The starting design is a 76-residue minibinder that rests two helices against a bacterial mRNA interferase. All structures here are predictions, and each verdict on binding is computed from them rather than measured.

Target sequence: MTWKWGVFLADLNPVIGSEQKGKRPVLVVSDEDFNSLMPVVTVVPITSLKPRRRVYPNEAMLEKGVAGLEARSLALAHQIRTISKERLVTRIGVVTEEAVRGAVVDALKVHLNI

Starting binder: SNNLTPAERAQKIKTKKARVIEQKAAKASSKVQLKAQLAKGGAGSPREIRKLRALIELAPHYIAQTKRQIRELKAQ

Computed backbone of the complex, before any changes:
Amino acid sequence: MTWKWGVFLADLNPVIGSEQKGKRPVLVVSDEDFNSLMPVVTVVPITSLKPRRRVYPNEAMLEKGVAGLEARSLALAHQIRTISKERLVTRIGVVTEEAVRGAVVDALKVHLNI
Amino acid sequence: SNNLTPAERAQKIKTKKARVIEQKAAKASSKVQLKAQLAKGGAGSPREIRKLRALIELAPHYIAQTKRQIRELKAQ
């Protein structure tokens, strides 16, 4: 299975006591060779881009239709996390556009200063 | 996990067995790619060589982990 650049619905544990339940879209950004070996993947959460929401340099905009997303969205590089593959419920799509992949990488580089 | 039906447990076992196959294939592929990189001598990529060596070193650990999880599921 190809993991990198895939957009999945993920079942993320809520923070103790109060967190929203439900599945959230995530973008897999970890290296595909490590993805094939390890029981985890590293992801960037995706959220809908609300009107007047600023897009900061450690975020990447995903236009409507990218990877099958139904609305303009943000990949939140500052919320990068490693999760079990078992949390990946269903594949929504894949980011194939090199410009979009580059924007996500650039947002990660800004956030991690690398 | 603790409340798996027999069908859910069987499916988890099947999925983990497929993961062992994938992990073994990833190890074998990394060995082939490492040999190709080293054959390039100075034209090889130090970054790729470091990654491939790490993948080969880690593979036995993750394969053993997955096999242990299969044994635990079968013991339920």

The binder's second helix makes most of the contact. Its K51 forms salt bridges with target D31 and D33, while its L55, A59 and Y62 line a hydrophobic stretch formed by target F34, L37, M38 and P39. From the first helix, Q23 reaches target L37 and K16 pairs with target E86.

What would you expect from K16->N and K51->Y, which replace the binder lysines paired with target E86 and with target D31 and D33? Much weaker binding is expected. The prediction no longer settles on a reliable placement for the binder. Losing the charge pairs is a plausible cause, though the two edits cannot be separated here. The starting design remains the current lead.

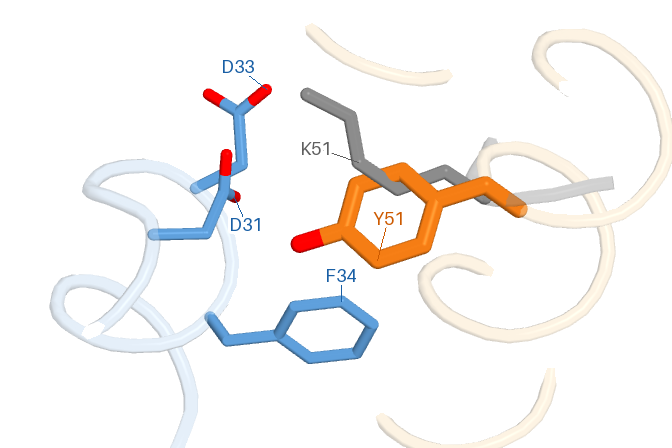
K51->Y is laid onto the earlier design's pose, with the old side chain gray, the new one orange, and target D31, D33 and F34 blue. In every panel, a dashed line is a polar contact in that particular model; the description keeps to bonds found in a majority of the models.

Binder Q33, on the first helix, has no lasting contact with the target. Is Q33->R predicted to make a stronger binder, a weaker one, or no change? A stronger one, by prediction. The arginine forms a salt bridge with target D33, probably because it brings both reach and positive charge to this acidic spot. This design becomes the current lead.

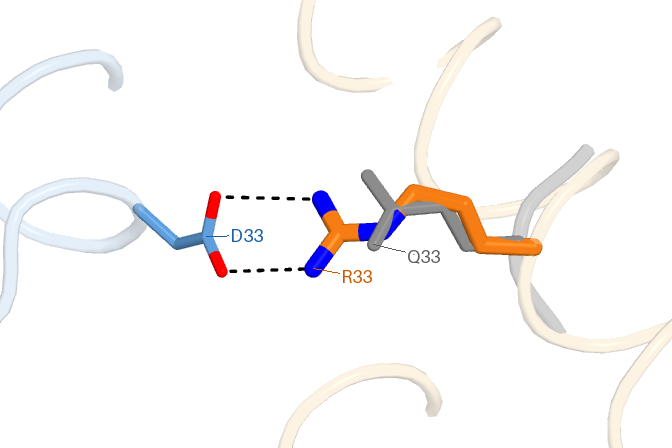
Binder Q33->R is shown with target D33.

Would weaker binding be expected from A26->I and E57->A, at two binder positions with no steady hold on the target? No, better binding is predicted, and both edits are kept. Binder I26 now rests against target S36, while binder A57 makes no steady contact. Elsewhere, binder A54 meets target F34, and binder E48 no longer sits near the like-charged target D33. Added packing and less repulsion could both help, but neither edit can be credited alone.

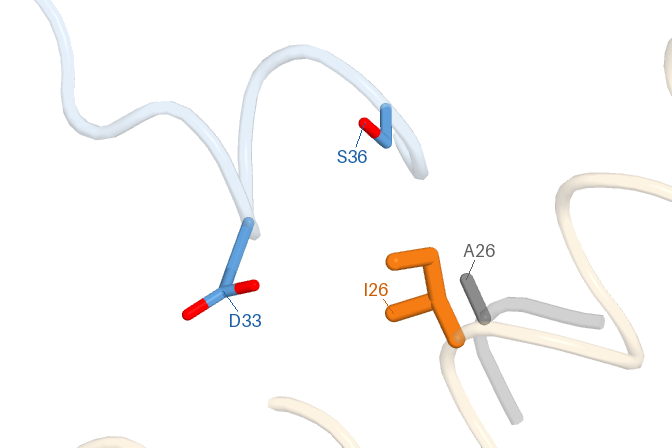
A26->I is shown with target D33 and S36.

Binder I26 leans on target S36, and binder A59 only grazes target L37. Is the combination of I26->V and A59->I enhancing, neutral or detrimental? Detrimental to predicted affinity, so the current lead stands. The valine still meets target S36, and the isoleucine packs against target L37. Binder E48 returns near target D33, while binder R19 leaves the like-charged target K85. These mixed changes offer no clear explanation.

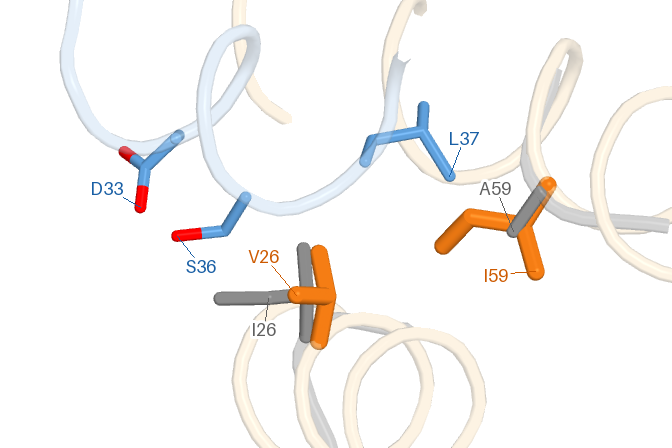
I26->V and A59->I appear with target D33, S36 and L37.

What would you expect from E8->Q and A28->K, at first-helix positions that do not engage the target? Binding is expected to stay roughly unchanged. Neither new residue makes a steady contact, which suggests that a more positive binder gains little unless the charge finds a partner. The edits are not kept.

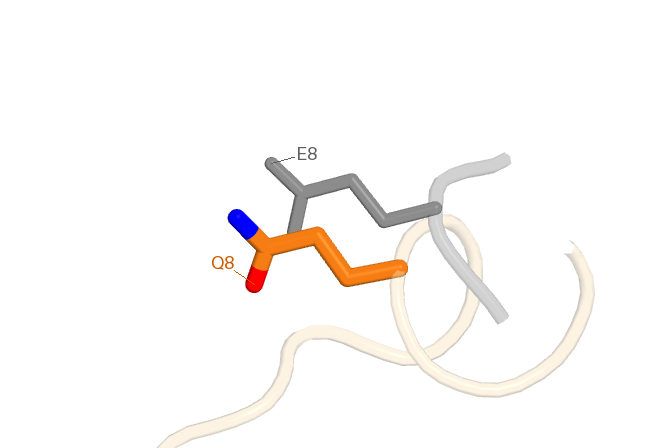
E8->Q is shown with no target residue close enough to draw.

The binder ends in a loop at Q76, which has no regular partner on the target. Where does the prediction put Q76->S: stronger, weaker or no change? Essentially no change is predicted. Serine is just as uninvolved in the interface, and the current lead keeps its glutamine.

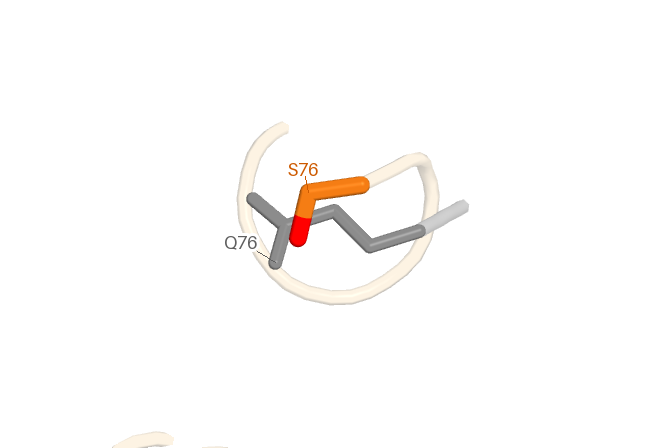
Q76->S is shown with no target residue within drawing range.

Binder L55 lies against target D33 and F34, while binder A59 brushes target L37. Would a design with L55->Y and A59->I be expected to bind less well than the current lead? Yes, far weaker binding is predicted. No dependable bound arrangement emerges. Two larger side chains on the same helix face may keep it from seating, and the pair is dropped.

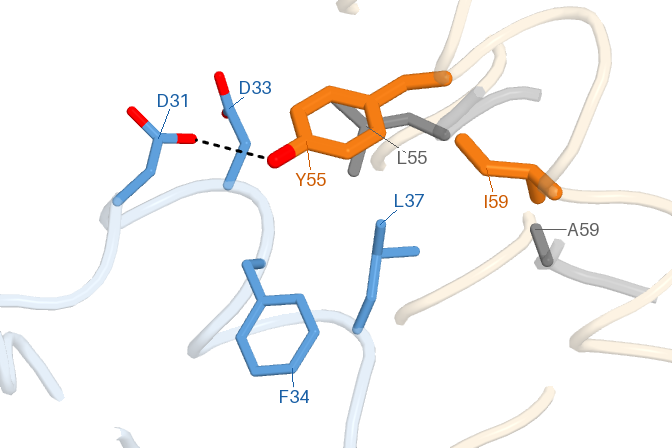
L55->Y and A59->I appear with target D31, D33, F34 and L37.

Binder Q23 touches target L37 and hydrogen-bonds to its backbone, whereas binder S30 has no steady contact. How would you classify Q23->L with S30->T? As enhancing predicted affinity, and this design becomes the current lead. The leucine gives up the hydrogen bond but still packs against target L37, and the threonine stays out of the interface. Binder R19 gains a hydrogen bond to the backbone of target S36, and binder L58 meets target F34, although binder E48 is again near target D33. A leucine against a leucine is a good hydrophobic match, but S30->T may also contribute.

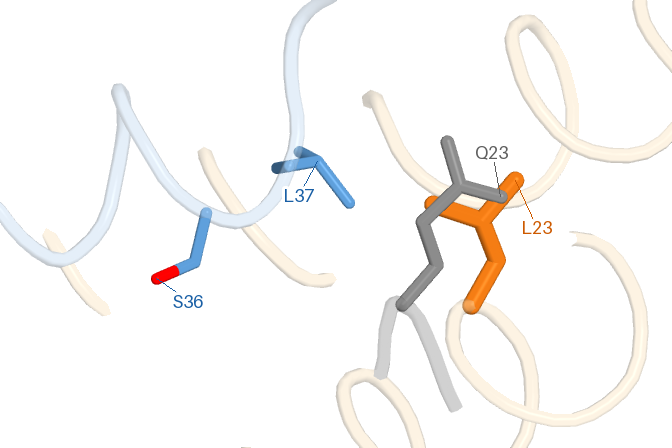
Q23->L is shown with target S36 and L37.

What would you expect from A54->G and A59->I, where the first alanine sits against target F34 and the second skims target L37? Much weaker binding is expected. Glycine loses the contact, and although the isoleucine packs against target L37, binder L23, I26 and K51 lose their packing with target L37, S36 and D31, respectively. Glycine may loosen the helix, or isoleucine may shift its seating. Neither is kept.

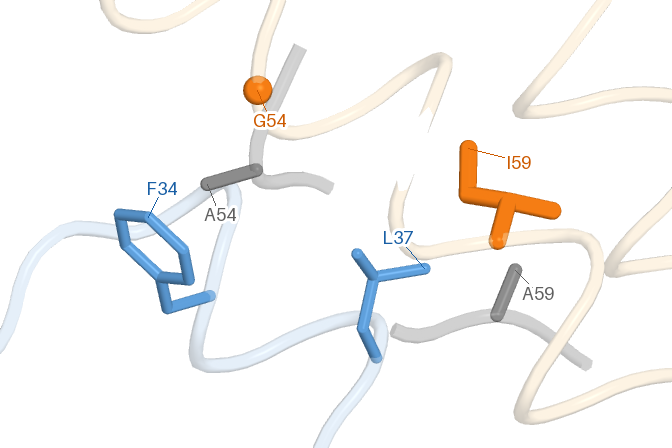
A54->G and A59->I appear with target F34 and L37.

Binder R19 hydrogen-bonds to the backbone of target S36 and L37, near target K85, and binder Y62 covers target L37, M38 and P39. Is a design with R19->E and Y62->N modelled as stronger, weaker or unchanged? Far weaker, in the prediction. Glutamate makes no steady contact, and asparagine only skims target L37 and P39. Glutamate cannot donate arginine's hydrogen bonds and asparagine lacks tyrosine's broad ring, so either loss could matter.

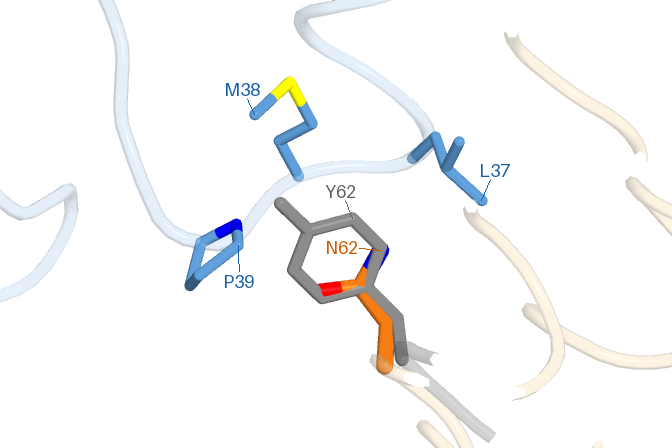
Y62->N is shown with target L37, M38 and P39.

In the current lead, I26 nestles against target S36 and L37. Would weaker binding be expected from I26->Y? Yes, weaker binding is predicted. Yet tyrosine keeps that packing and adds hydrogen bonds to target D33 and its backbone, so the contacts do not explain the result. Perhaps the large ring fits less comfortably, and isoleucine stays.

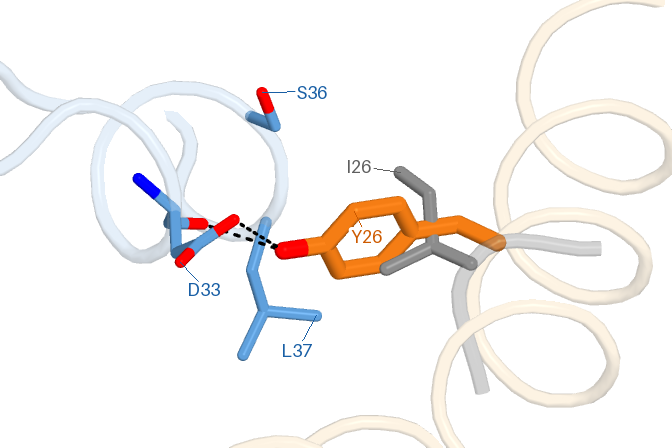
I26->Y is shown with target D33, S36 and L37.

Binder K51 lies along target D31, D33 and F34, forming salt bridges with the aspartates. Is K51->Y alone enhancing, neutral or detrimental? Strongly detrimental to modelled affinity. Tyrosine touches the same residues but offers hydrogen bonds in place of salt bridges, and binder L55 and Y62 lose their packing with target L37. A neutral hydrogen-bond donor seems a poor substitute for positive charge here.

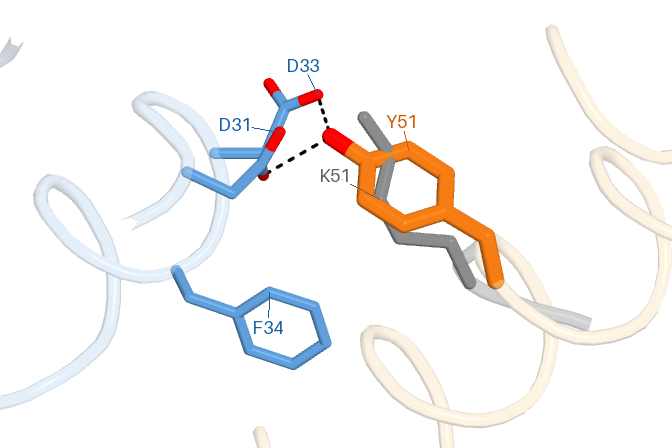
K51->Y is shown with target D31, D33 and F34.

What would you expect from R19->L and K51->N, replacing the arginine that holds the backbone of target S36 and L37 and the lysine that pairs with target D31 and D33? Far weaker binding is expected. Leucine finds no steady partner, and asparagine merely brushes target F34. Both helices lose polar attachments, which probably accounts for the drop, though this design cannot apportion it.

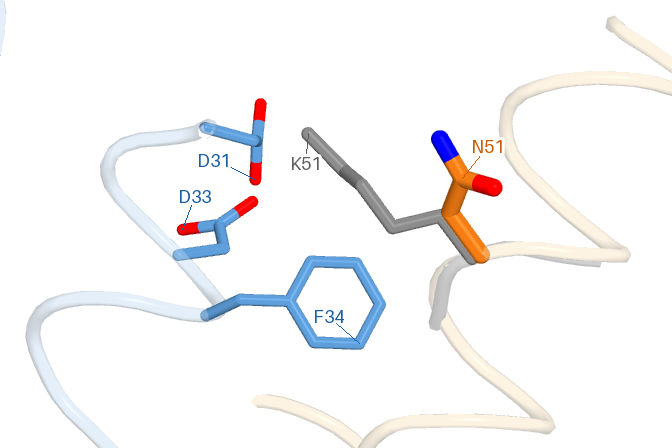
K51->N is shown with target D31, D33 and F34.

Binder L23 rests on target L37. Does the prediction sort L23->F as stronger, weaker or no change? Much weaker, as computed. Phenylalanine still meets target L37, but binder R19 loses its hydrogen bond to that residue's backbone. Being hydrophobic is apparently not enough here, as the bulkier ring may disturb the neighbouring interaction. The current lead keeps leucine.

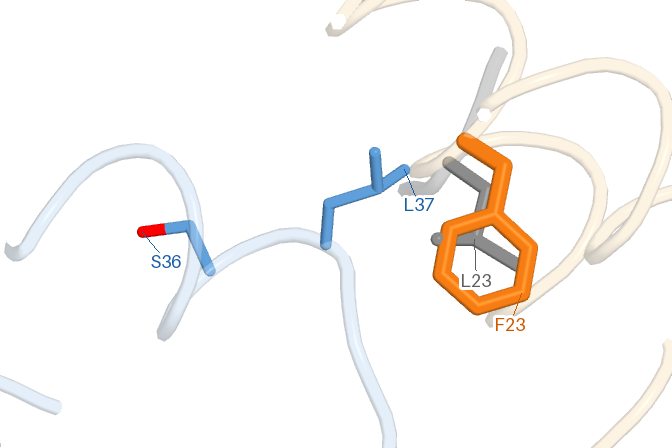
L23->F is shown with target S36 and L37.

Binder L58 contacts target F34 and L37, while binder A59 just reaches the latter. Would a design with L58->Q and A59->I be expected to bind less well? Yes, much weaker binding is predicted. Glutamine makes only glancing contact, and as isoleucine settles against target L37, binder L23 and L55 lose it. A polar side chain probably suits this greasy patch poorly, and the isoleucine may displace other packing.

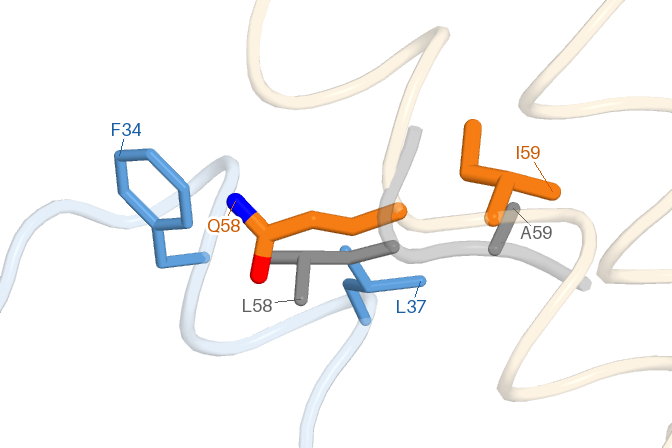
L58->Q and A59->I appear with target F34 and L37.

Binder R19 bonds to the backbone of target S36 and L37, and binder L55 sits among target D33, F34 and L37. How would you classify R19->E with L55->F? As severely detrimental to predicted affinity. The binder's placement becomes too uncertain to read contacts from. Lost hydrogen bonds and crowding by the ring are both possible causes.

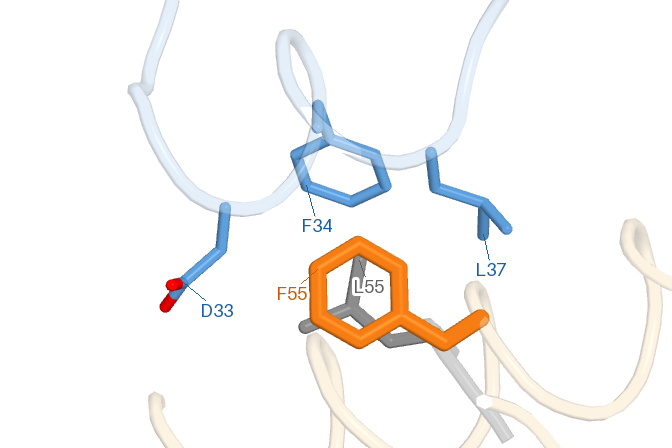
L55->F is shown with target D33, F34 and L37.

What would you expect from I26->K and Y62->N, when the isoleucine lies against target S36 and L37 and the tyrosine spans target L37, M38 and P39? Much weaker binding is expected. Lysine gains a salt bridge with target D33 and a hydrogen bond to target S36, while asparagine hardly reaches the tyrosine's former partners. The new polar contacts apparently cannot make up for the packing lost.

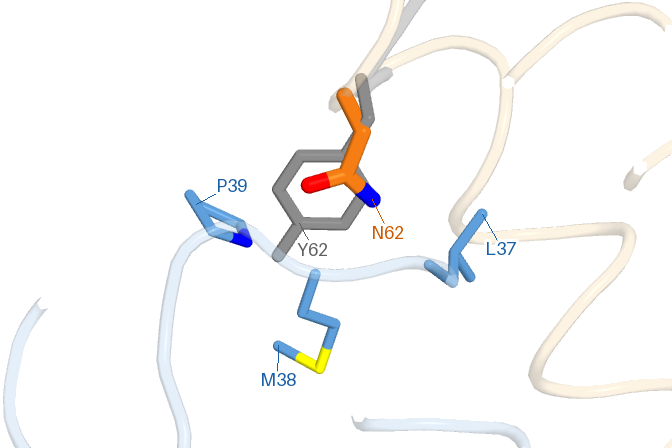
Y62->N appears beside target L37, M38 and P39.

Is the binder predicted to be stronger, weaker or unchanged with L55->F alone, replacing the leucine that meets target D33, F34 and L37? Far weaker, by prediction. Phenylalanine reaches the same residues, but binder I26 loses its packing with target S36, as does binder L58 with target F34. The ring probably takes up too much room and pushes other contacts apart.

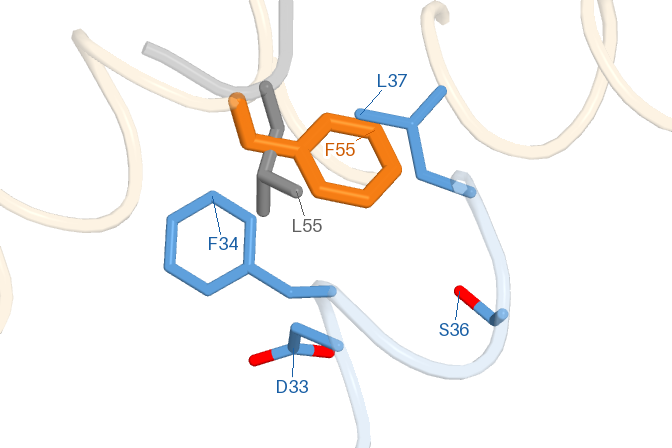
L55->F appears beside target D33, F34, S36 and L37.

Would weaker binding be expected from K51->N alone, at the lysine that bridges target D31 and D33 and lies against target F34? Yes, far weaker binding is predicted. The salt bridges vanish, leaving only a light touch on target F34. Asparagine is short and tyrosine is large, but both are neutral, which points to charge as the thing this position needs.

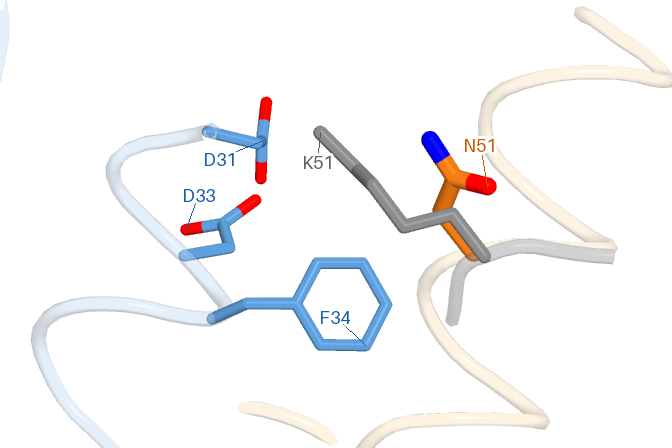
K51->N appears beside target D31, D33 and F34.

The best design overall is therefore the current lead, carrying Q23->L, A26->I, S30->T, Q33->R and E57->A. It is predicted to bind far better than the starting design, and its interface is modelled with confidence.

Final binder: SNNLTPAERAQKIKTKKARVIELKAIKASTKVRLKAQLAKGGAGSPREIRKLRALIALAPHYIAQTKRQIRELKAQ

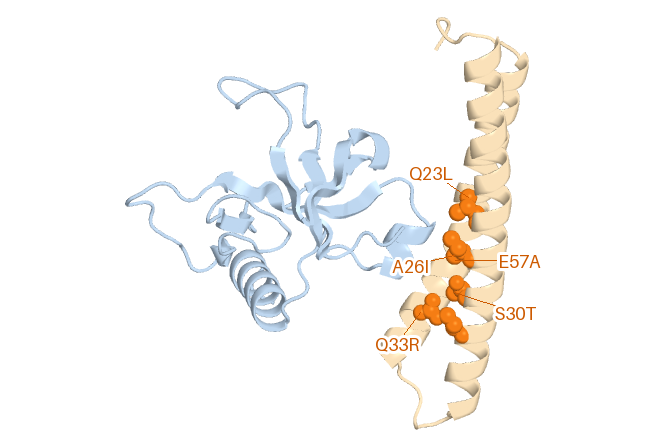
The final complex is shown with the target pale blue, the binder pale orange, and side chains that differ from the start as orange spheres.

Against this target, the predictions favor positive charge at the acidic patch and closely fitted hydrophobic side chains next to it. Target D31 and D33 call for lysine at binder position 51, helped by arginine at binder position 33. Target F34, S36 and L37 suit aliphatic packing from binder L23, I26, L55 and L58, with a small alanine at 54. Binder R19 donates hydrogen bonds to the target backbone, and binder Y62 spreads over target L37, M38 and P39. The case for binder R19, A54, L58 and Y62 is less direct, since each is only ever changed alongside another residue.

The predictions disfavor a neutral residue at binder position 51 and aromatic rings at 23, 26 or 55, even when a ring keeps or adds contacts of its own. Isoleucine at binder position 59 is also suspect, since every design carrying it is predicted to bind less well, although it is never tried alone. Edits confined to residues that stay clear of the target make little predicted difference.